Tuning an antibody against the helical face of EspC

A lone tyrosine stands out among the small and charged residues of this binding site. The target is the excreted virulence factor EspC from Micromonosporaceae, and the binder is an antibody Fv. Every structure here is modeled, so read each change in binding as a prediction.

Target: MDRLRDLAGRLDTAAGDLADLARRLPYTGPDAGAFGADGPGRLGEIGAILHRQWSTALDNRTRELLATAERLTDTGTALRVAETAYADSDTAAYRRRPAET

Starting antibody: VH: QVQLPESGPRLVKPSETLSLTCSVSGESISGRYIYWTWIRQHPGKGLEWIGNIYGSRSPYYSPSLKTRLTISIDTSKNQFYLRLNSATAADTAVYYCAREQFIDSEDTLIFMPDGVWGQGTTVTVSS VL: DIVMTQSPLSLPVTPGEPASISCRSSQSLLVGGGYNILDWYLQKPGQSPQLLIYLASNRASGVPDRFSGSGSGTYFTLKISRVEAEDVGVYYCMQALGDPATFGQGTKVEIK

Numbering is sequential along each chain. Antibody residues are labeled VH or VL, and all others belong to the target. Initially, VL surrounds that tyrosine, Tyr27, while VH reaches across the helices from Asp12 to Glu70. Each mutant is compared with the template, the best design so far.

Introducing VH isoleucine 34 to proline, glutamine 101 to arginine, aspartate 104 to glutamate and aspartate 107 to glycine greatly decreases predicted affinity. The mutant cannot be placed reliably, so its contacts are unknown. Of these residues, only VH Asp104 has a firm contact in the template, a salt bridge to Arg63. Glutamate keeps the charge but may overreach, and proline could distort CDR-H1.

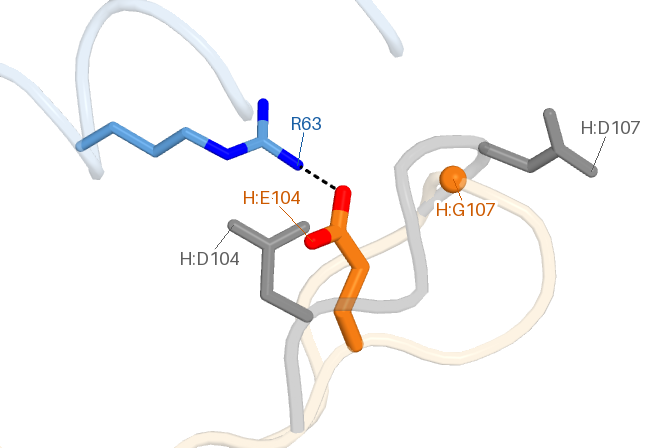
VH aspartate 107 to glycine and aspartate 104 to glutamate near Arg63, with old side chains gray, new ones orange and target residues blue. These views use one predicted model apiece and draw its polar contacts as dashes; the description keeps to bonds found in a majority of the models.

Here is the call for VH tyrosine 35 to phenylalanine and glutamate 106 to arginine, with VL glycines 32 and 34 to arginine: predicted binding is down. No dependable pose emerges. Phenylalanine lacks the hydroxyl with which VH Tyr35 can bond to the Ala19 backbone, and VH Arg106 may repel nearby Arg63. Any of the mutations could be responsible.

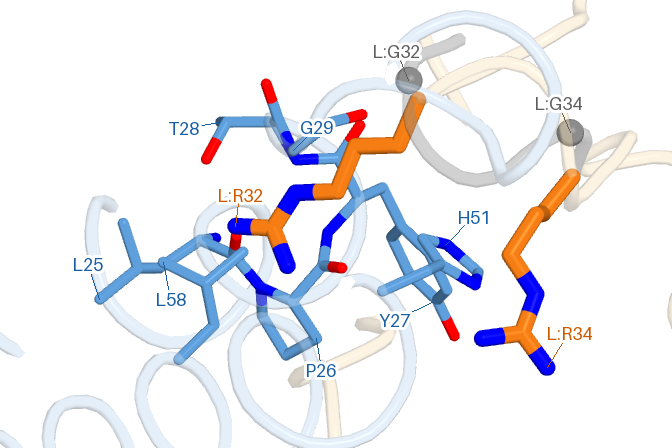
VL glycines 32 and 34 to arginine, overlaid on the template pose near Pro26, Tyr27 and Gly29.

With the template as baseline, VH arginine 32 to lysine, tyrosine 35 to glycine, arginine 57 to lysine and glutamate 106 to arginine sharply lower predicted affinity. The binding mode is uncertain. The lysines preserve the charges that pair with Glu70 and Asp12, but glycine removes the whole ring that rests on Ala19, a plausible cost.

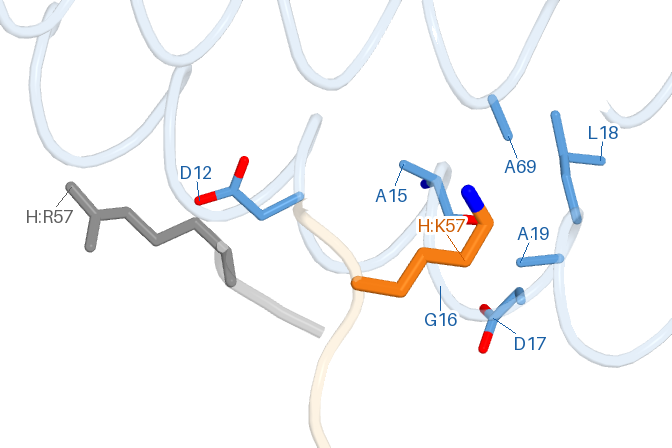
VH arginine 57 to lysine, overlaid on the template pose near Asp12, Gly16 and Asp17.

The predicted affinity class for VH tyrosine 33 to arginine, arginine 57 to tyrosine and isoleucine 110 to methionine, with VL tyrosine 35 to lysine, is compromised. VH Arg33 keeps the contact with Leu66 and adds a salt bridge to Glu70. VH Tyr57 trades the Asp12 salt bridge for a hydrogen bond to Arg80. However, VL Lys35 lets go of Tyr27, VH Tyr54 leaves Leu66, and VH Phe102 leaves Thr62. Lost packing may outweigh the polar gains.

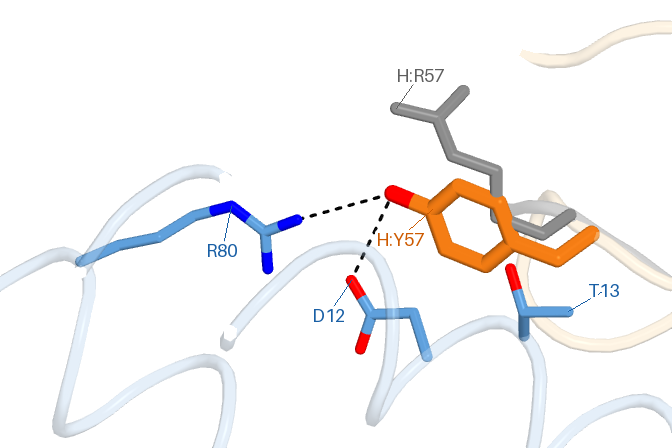
VH arginine 57 to tyrosine near Asp12, Thr13 and Arg80, with the template overlaid on the new pose.

Binding is modeled for VH tyrosine 33 to tryptophan, tyrosine 54 to glutamate and leucine 109 to glutamine, with VL isoleucine 37 to leucine, which hurt it badly. No trustworthy complex results. In the template, VH Tyr54 covers Ala19, Leu66 and Ala69, and VH Leu109 lies against Asp59, Thr62 and Arg63. Polar replacements probably suit these packing roles poorly.

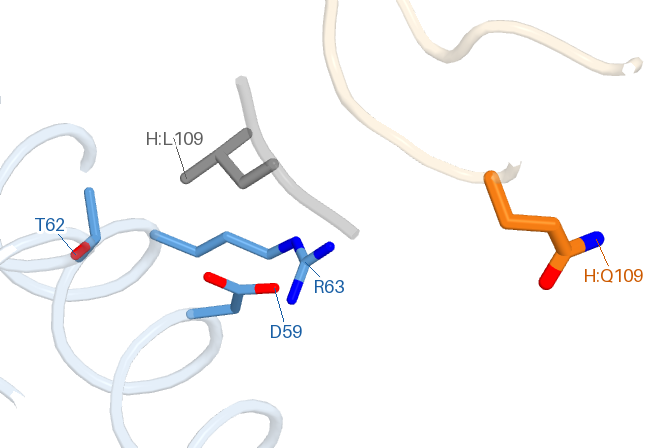
VH leucine 109 to glutamine, overlaid on the template pose near Asp59, Thr62 and Arg63.

Introducing VH arginine 32 to tyrosine, tyrosine 35 to arginine, phenylalanine 102 to glutamate and leucine 109 to serine greatly decreases expected affinity. The pose is unresolved. VH Phe102 normally bridges the helices, touching Ala22, Arg23, Thr62 and Leu66, and burying a carboxylate there is likely costly. VH Tyr32 also lacks the charge that pairs with Glu70.

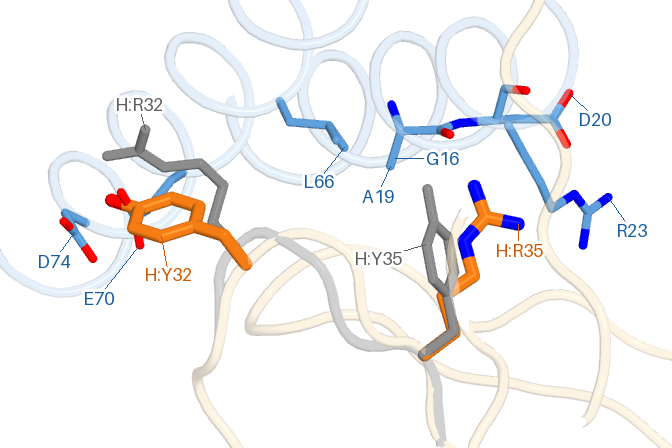
VH arginine 32 to tyrosine and tyrosine 35 to arginine, overlaid on the template pose near Ala19, Asp20 and Glu70.

Here is the call for VH tyrosine 35 to proline, aspartate 104 to phenylalanine and phenylalanine 111 to threonine, with VL tyrosine 35 to arginine: predicted binding is far down. Without a credible pose, we can only note what is removed: the charge facing Arg63 and the rings against Ala19, Arg23 and Tyr27.

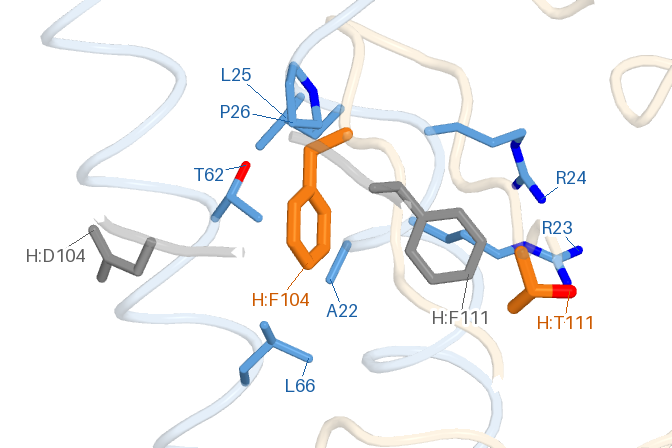
VH aspartate 104 to phenylalanine and phenylalanine 111 to threonine, overlaid on the template pose near Arg23, Pro26 and Thr62.

Relative to the template, VH arginine 32 to methionine and phenylalanine 111 to leucine, with VL glycine 33 to leucine and tyrosine 35 to phenylalanine, steeply lower computed affinity. Placement is unreliable. Methionine cannot form the Glu70 salt bridge, and leucine offers Arg23 no aromatic face. VL Leu33 might also disturb a backbone hydrogen bond to Gly29.

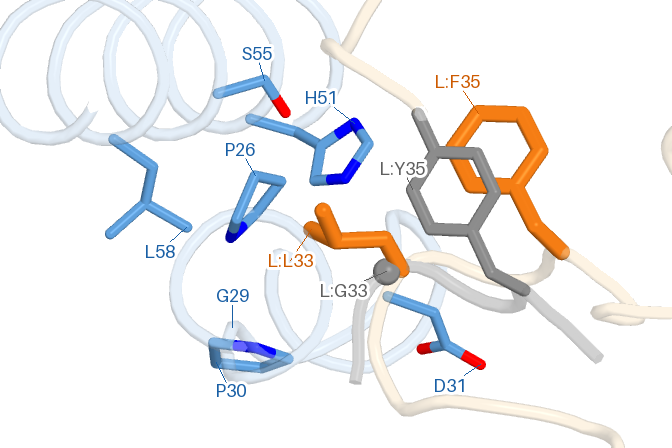
VL glycine 33 to leucine and tyrosine 35 to phenylalanine near Pro26, Gly29 and Pro30.

The predicted affinity class for VH glycine 55 to arginine, phenylalanine 102 to isoleucine and aspartate 104 to tyrosine, with VL tyrosine 35 to histidine, is severely compromised. The model settles on no clear arrangement. Isoleucine is hydrophobic but may not span the helices as VH Phe102 does, and Arg63 again loses its acidic partner.

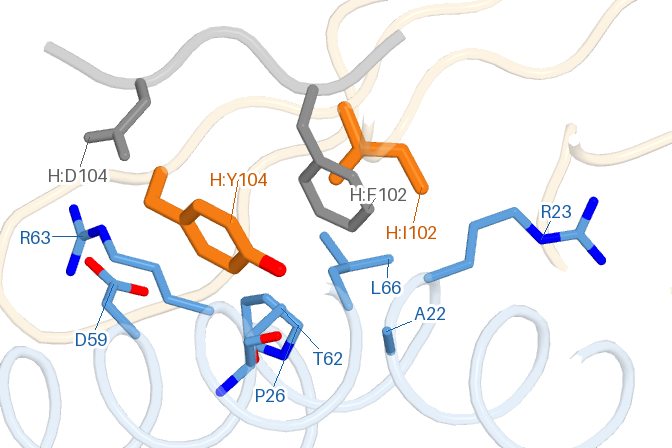
VH phenylalanine 102 to isoleucine and aspartate 104 to tyrosine, overlaid on the template pose near Arg23, Arg63 and Leu66.

Binding is computed for VH arginine 32 to lysine and serine 58 to aspartate, with VL glycines 32 and 34 to arginine, which hurt it greatly. The docking is doubtful. VH Ser58 hydrogen-bonds to the Asp12 backbone, so an aspartate there may be repelled by the neighboring acid. The other mutations cannot be judged separately.

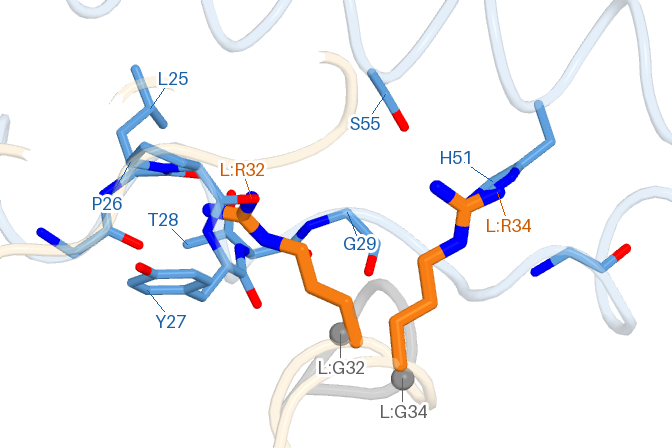
VL glycines 32 and 34 to arginine, overlaid on the template pose near Pro26, Tyr27 and Ser55.

Introducing VH arginine 57 to lysine, serine 58 to arginine and aspartate 104 to valine, with VL leucine 55 to phenylalanine, markedly decreases predicted affinity. No convincing pose appears. Valine cannot pair with Arg63, while the other mutations alter residues already in contact with Asp12 and Tyr27.

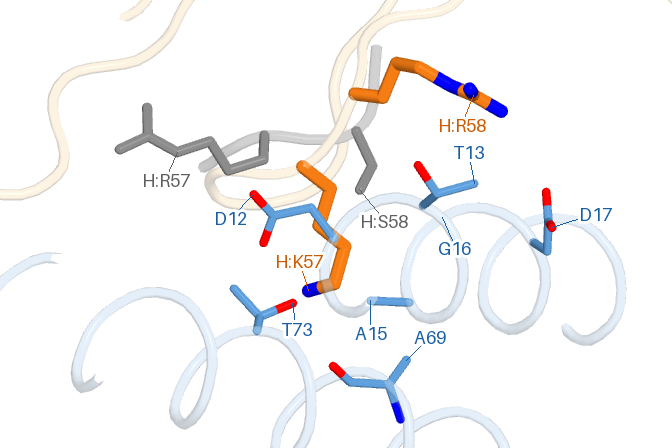
VH arginine 57 to lysine and serine 58 to arginine, overlaid on the template pose near Asp12, Thr13 and Gly16.

Here is the call for VH tyrosine 60 to asparagine and serine 105 to histidine, with VL glycine 32 to arginine and alanine 96 to leucine: predicted binding is up. Where glycine offered only a backbone bond to Tyr27, VL Arg32 hydrogen-bonds to Ser55 and the backbones of Pro26 and Thr28, and lies along Tyr27, Gly29, Pro30 and Leu58. VH Asn60 gains a hydrogen bond to Asp20, and VH Tyr35 now bonds to Asp20 and Arg23. VH His105 and VL Leu96 make no lasting contact.

The gains apparently outweigh some lost packing on Thr62, Leu66 and Arg80. The earlier mutants with VL Arg32 also carried VL Arg34 and other mutations, which may have masked a benefit. All four mutations enter the template.

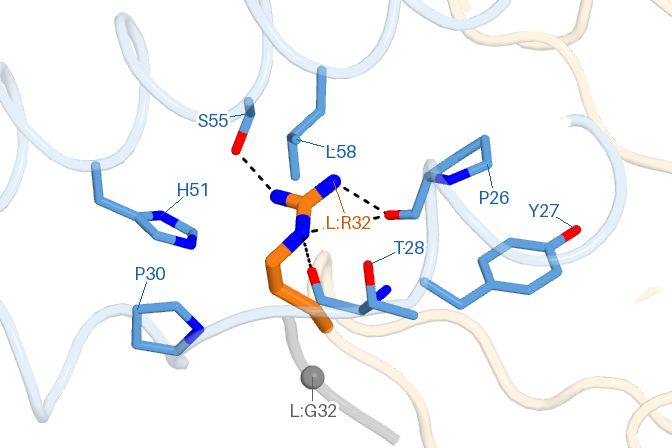
VL glycine 32 to arginine near Pro26, Tyr27, Thr28 and Ser55.

With this template as baseline, VH arginine 32 to tryptophan, aspartate 104 to tyrosine and leucine 109 to tyrosine, with VL arginine 32 to isoleucine, sharply lower predicted affinity. The complex is poorly defined. The charges facing Glu70 and Arg63 are gone, and isoleucine cannot reproduce the side-chain hydrogen bonds of VL Arg32.

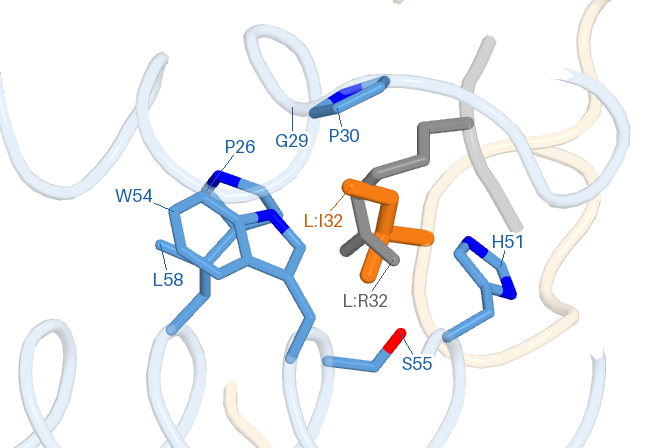
VL arginine 32 to isoleucine near Pro26, Pro30, Ser55 and Leu58.

The expected affinity class for VH serine 56 to asparagine, aspartate 104 to serine, isoleucine 110 to leucine and phenylalanine 111 to isoleucine is heavily compromised. No reliable pose is found. These mutations look modest, yet they remove the Arg63 salt bridge and the ring against Arg23, either of which could matter.

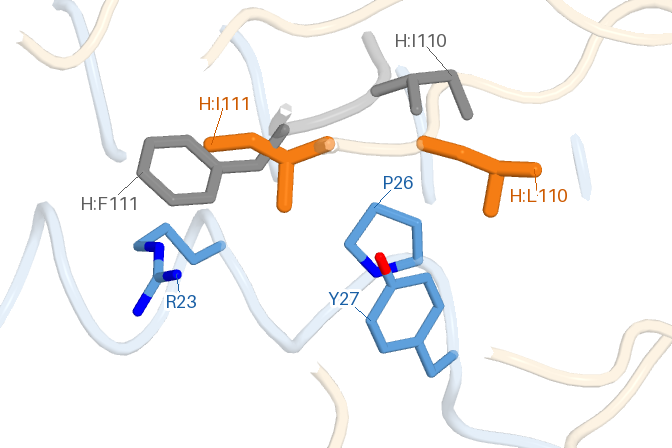
VH phenylalanine 111 to isoleucine and isoleucine 110 to leucine near Arg23, Pro26 and Tyr27.

Binding is modeled for VH asparagine 60 to threonine, aspartate 104 to asparagine and leucine 109 to threonine, with VL arginine 32 to lysine, which hurt it substantially. The new contacts cannot be established. Asparagine keeps the shape of VH Asp104 without its charge, threonine offers Thr62 and Arg63 less surface, and lysine has fewer ways to hydrogen-bond than arginine.

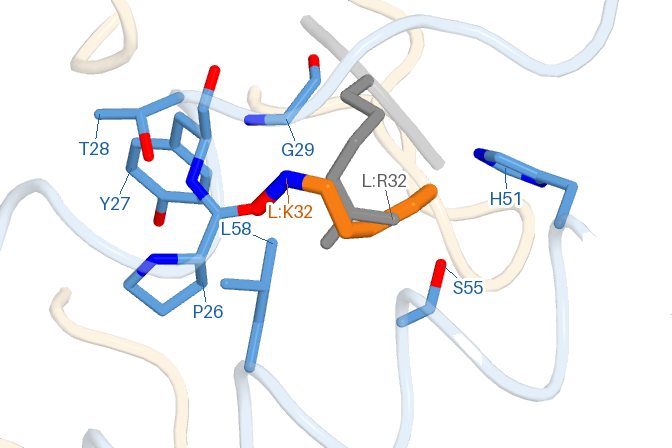
VL arginine 32 to lysine near Pro26, Tyr27, Thr28 and Ser55.

Introducing VH tyrosine 33 to valine, glycine 55 to tyrosine and aspartate 107 to glycine, with VL glycine 33 to asparagine, increases predicted affinity. The pose shifts. VH Val33 keeps Leu66, adds Ala19 and bonds to Glu70 through its backbone. VH Tyr55 packs against and hydrogen-bonds to Asp12 and Thr73, where glycine had no steady contact. VH Gly107 turns a glancing contact into a backbone bond to Arg63, while VL Asn33 only brushes the target.

VH Arg57 now forms salt bridges with Asp17 and Asp20, although VH Arg32 loses its bridge to Glu70 and its packing on Leu66 and Ala67. No mutation can be credited alone, and all four enter the template.

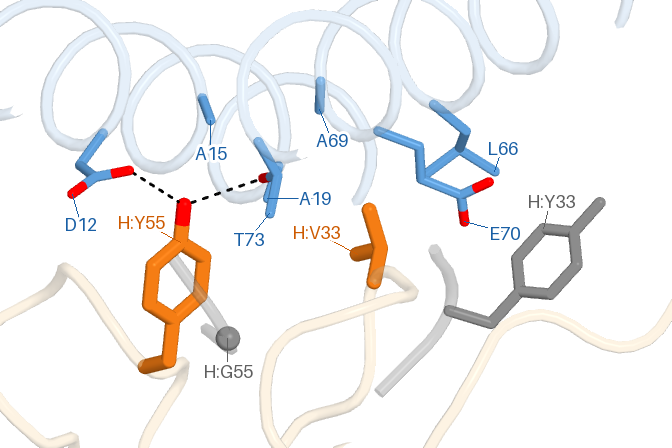
VH tyrosine 33 to valine and glycine 55 to tyrosine near Asp12, Ala19, Leu66 and Thr73.

Here is the call for VH tyrosine 54 to phenylalanine and serine 56 to threonine, with VL asparagine 33 to phenylalanine and aspartate 99 to glutamate: predicted binding is down. VH Phe54, VH Thr56 and VL Glu99 keep their predecessors' contacts, and VL Phe33 adds packing on Arg52 and Ser55. However, the hydrogen bonds from VH Tyr55 to Thr73 and from the VH Leu109 backbone to Asp59 disappear. That may explain the decline, but its source is unclear.

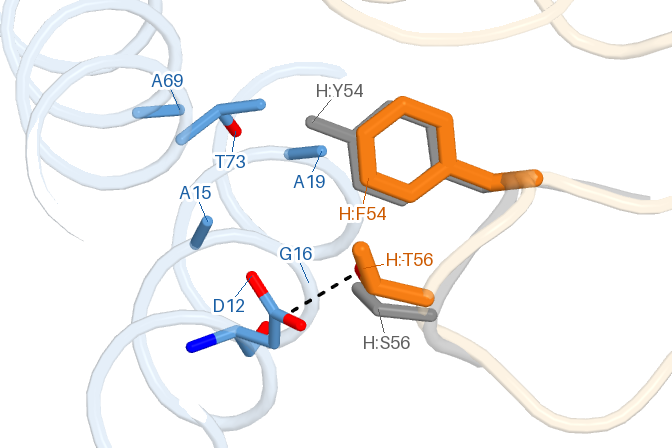
VH tyrosine 54 to phenylalanine and serine 56 to threonine near Asp12, Gly16 and Ala19.

The best design is therefore the standing template. It carries Val33, Tyr55, Asn60, His105 and Gly107 in VH, and Arg32, Asn33 and Leu96 in VL. It is predicted to bind far better than the starting antibody, with moderate confidence in the interface.

Final antibody: VH: QVQLPESGPRLVKPSETLSLTCSVSGESISGRVIYWTWIRQHPGKGLEWIGNIYYSRSPNYSPSLKTRLTISIDTSKNQFYLRLNSATAADTAVYYCAREQFIDHEGTLIFMPDGVWGQGTTVTVSS VL: DIVMTQSPLSLPVTPGEPASISCRSSQSLLVRNGYNILDWYLQKPGQSPQLLIYLASNRASGVPDRFSGSGSGTYFTLKISRVEAEDVGVYYCMQLLGDPATFGQGTKVEIK

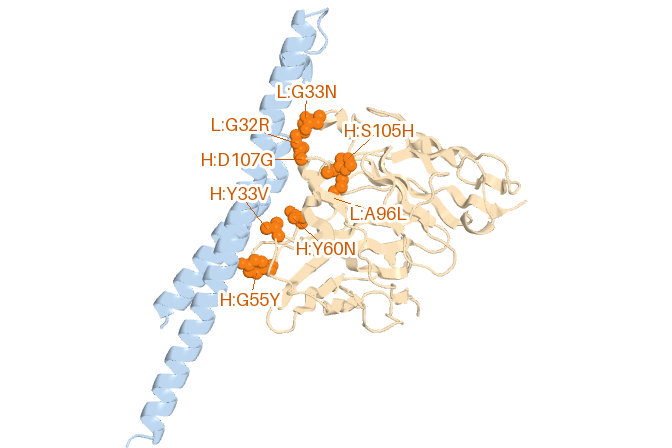
The final complex, with the target pale blue, the antibody pale orange and the side chains that differ from the start as orange spheres.

The predictions favor a nonpolar center flanked by matched charges. VH Val33, Tyr35, Tyr54, Phe102 and Leu109 cover the patch formed by Ala19, Ala22, Thr62 and Leu66, while VH Phe111 rests on Arg23, and VL Val31 and Leu97 on Tyr27. Around this core, acids suit the target's arginines, with VH Asp104 at Arg63 and VL Asp99 at Arg23. Arginines suit its aspartates, with VH Arg57 at Asp17 and Asp20, and VL Arg32 ending up at Asp59. Hydroxyl-bearing VH Tyr35, Tyr55 and Ser56 suit the edge formed by Asp20, Thr73 and Asp12.

The predictions disfavor replacing VH Tyr35, Phe102, Asp104, Leu109 or Phe111, even with similar side chains, although these were always changed alongside other residues. The mutants that advance leave that set intact and mainly add contacts from positions that had little hold on the target.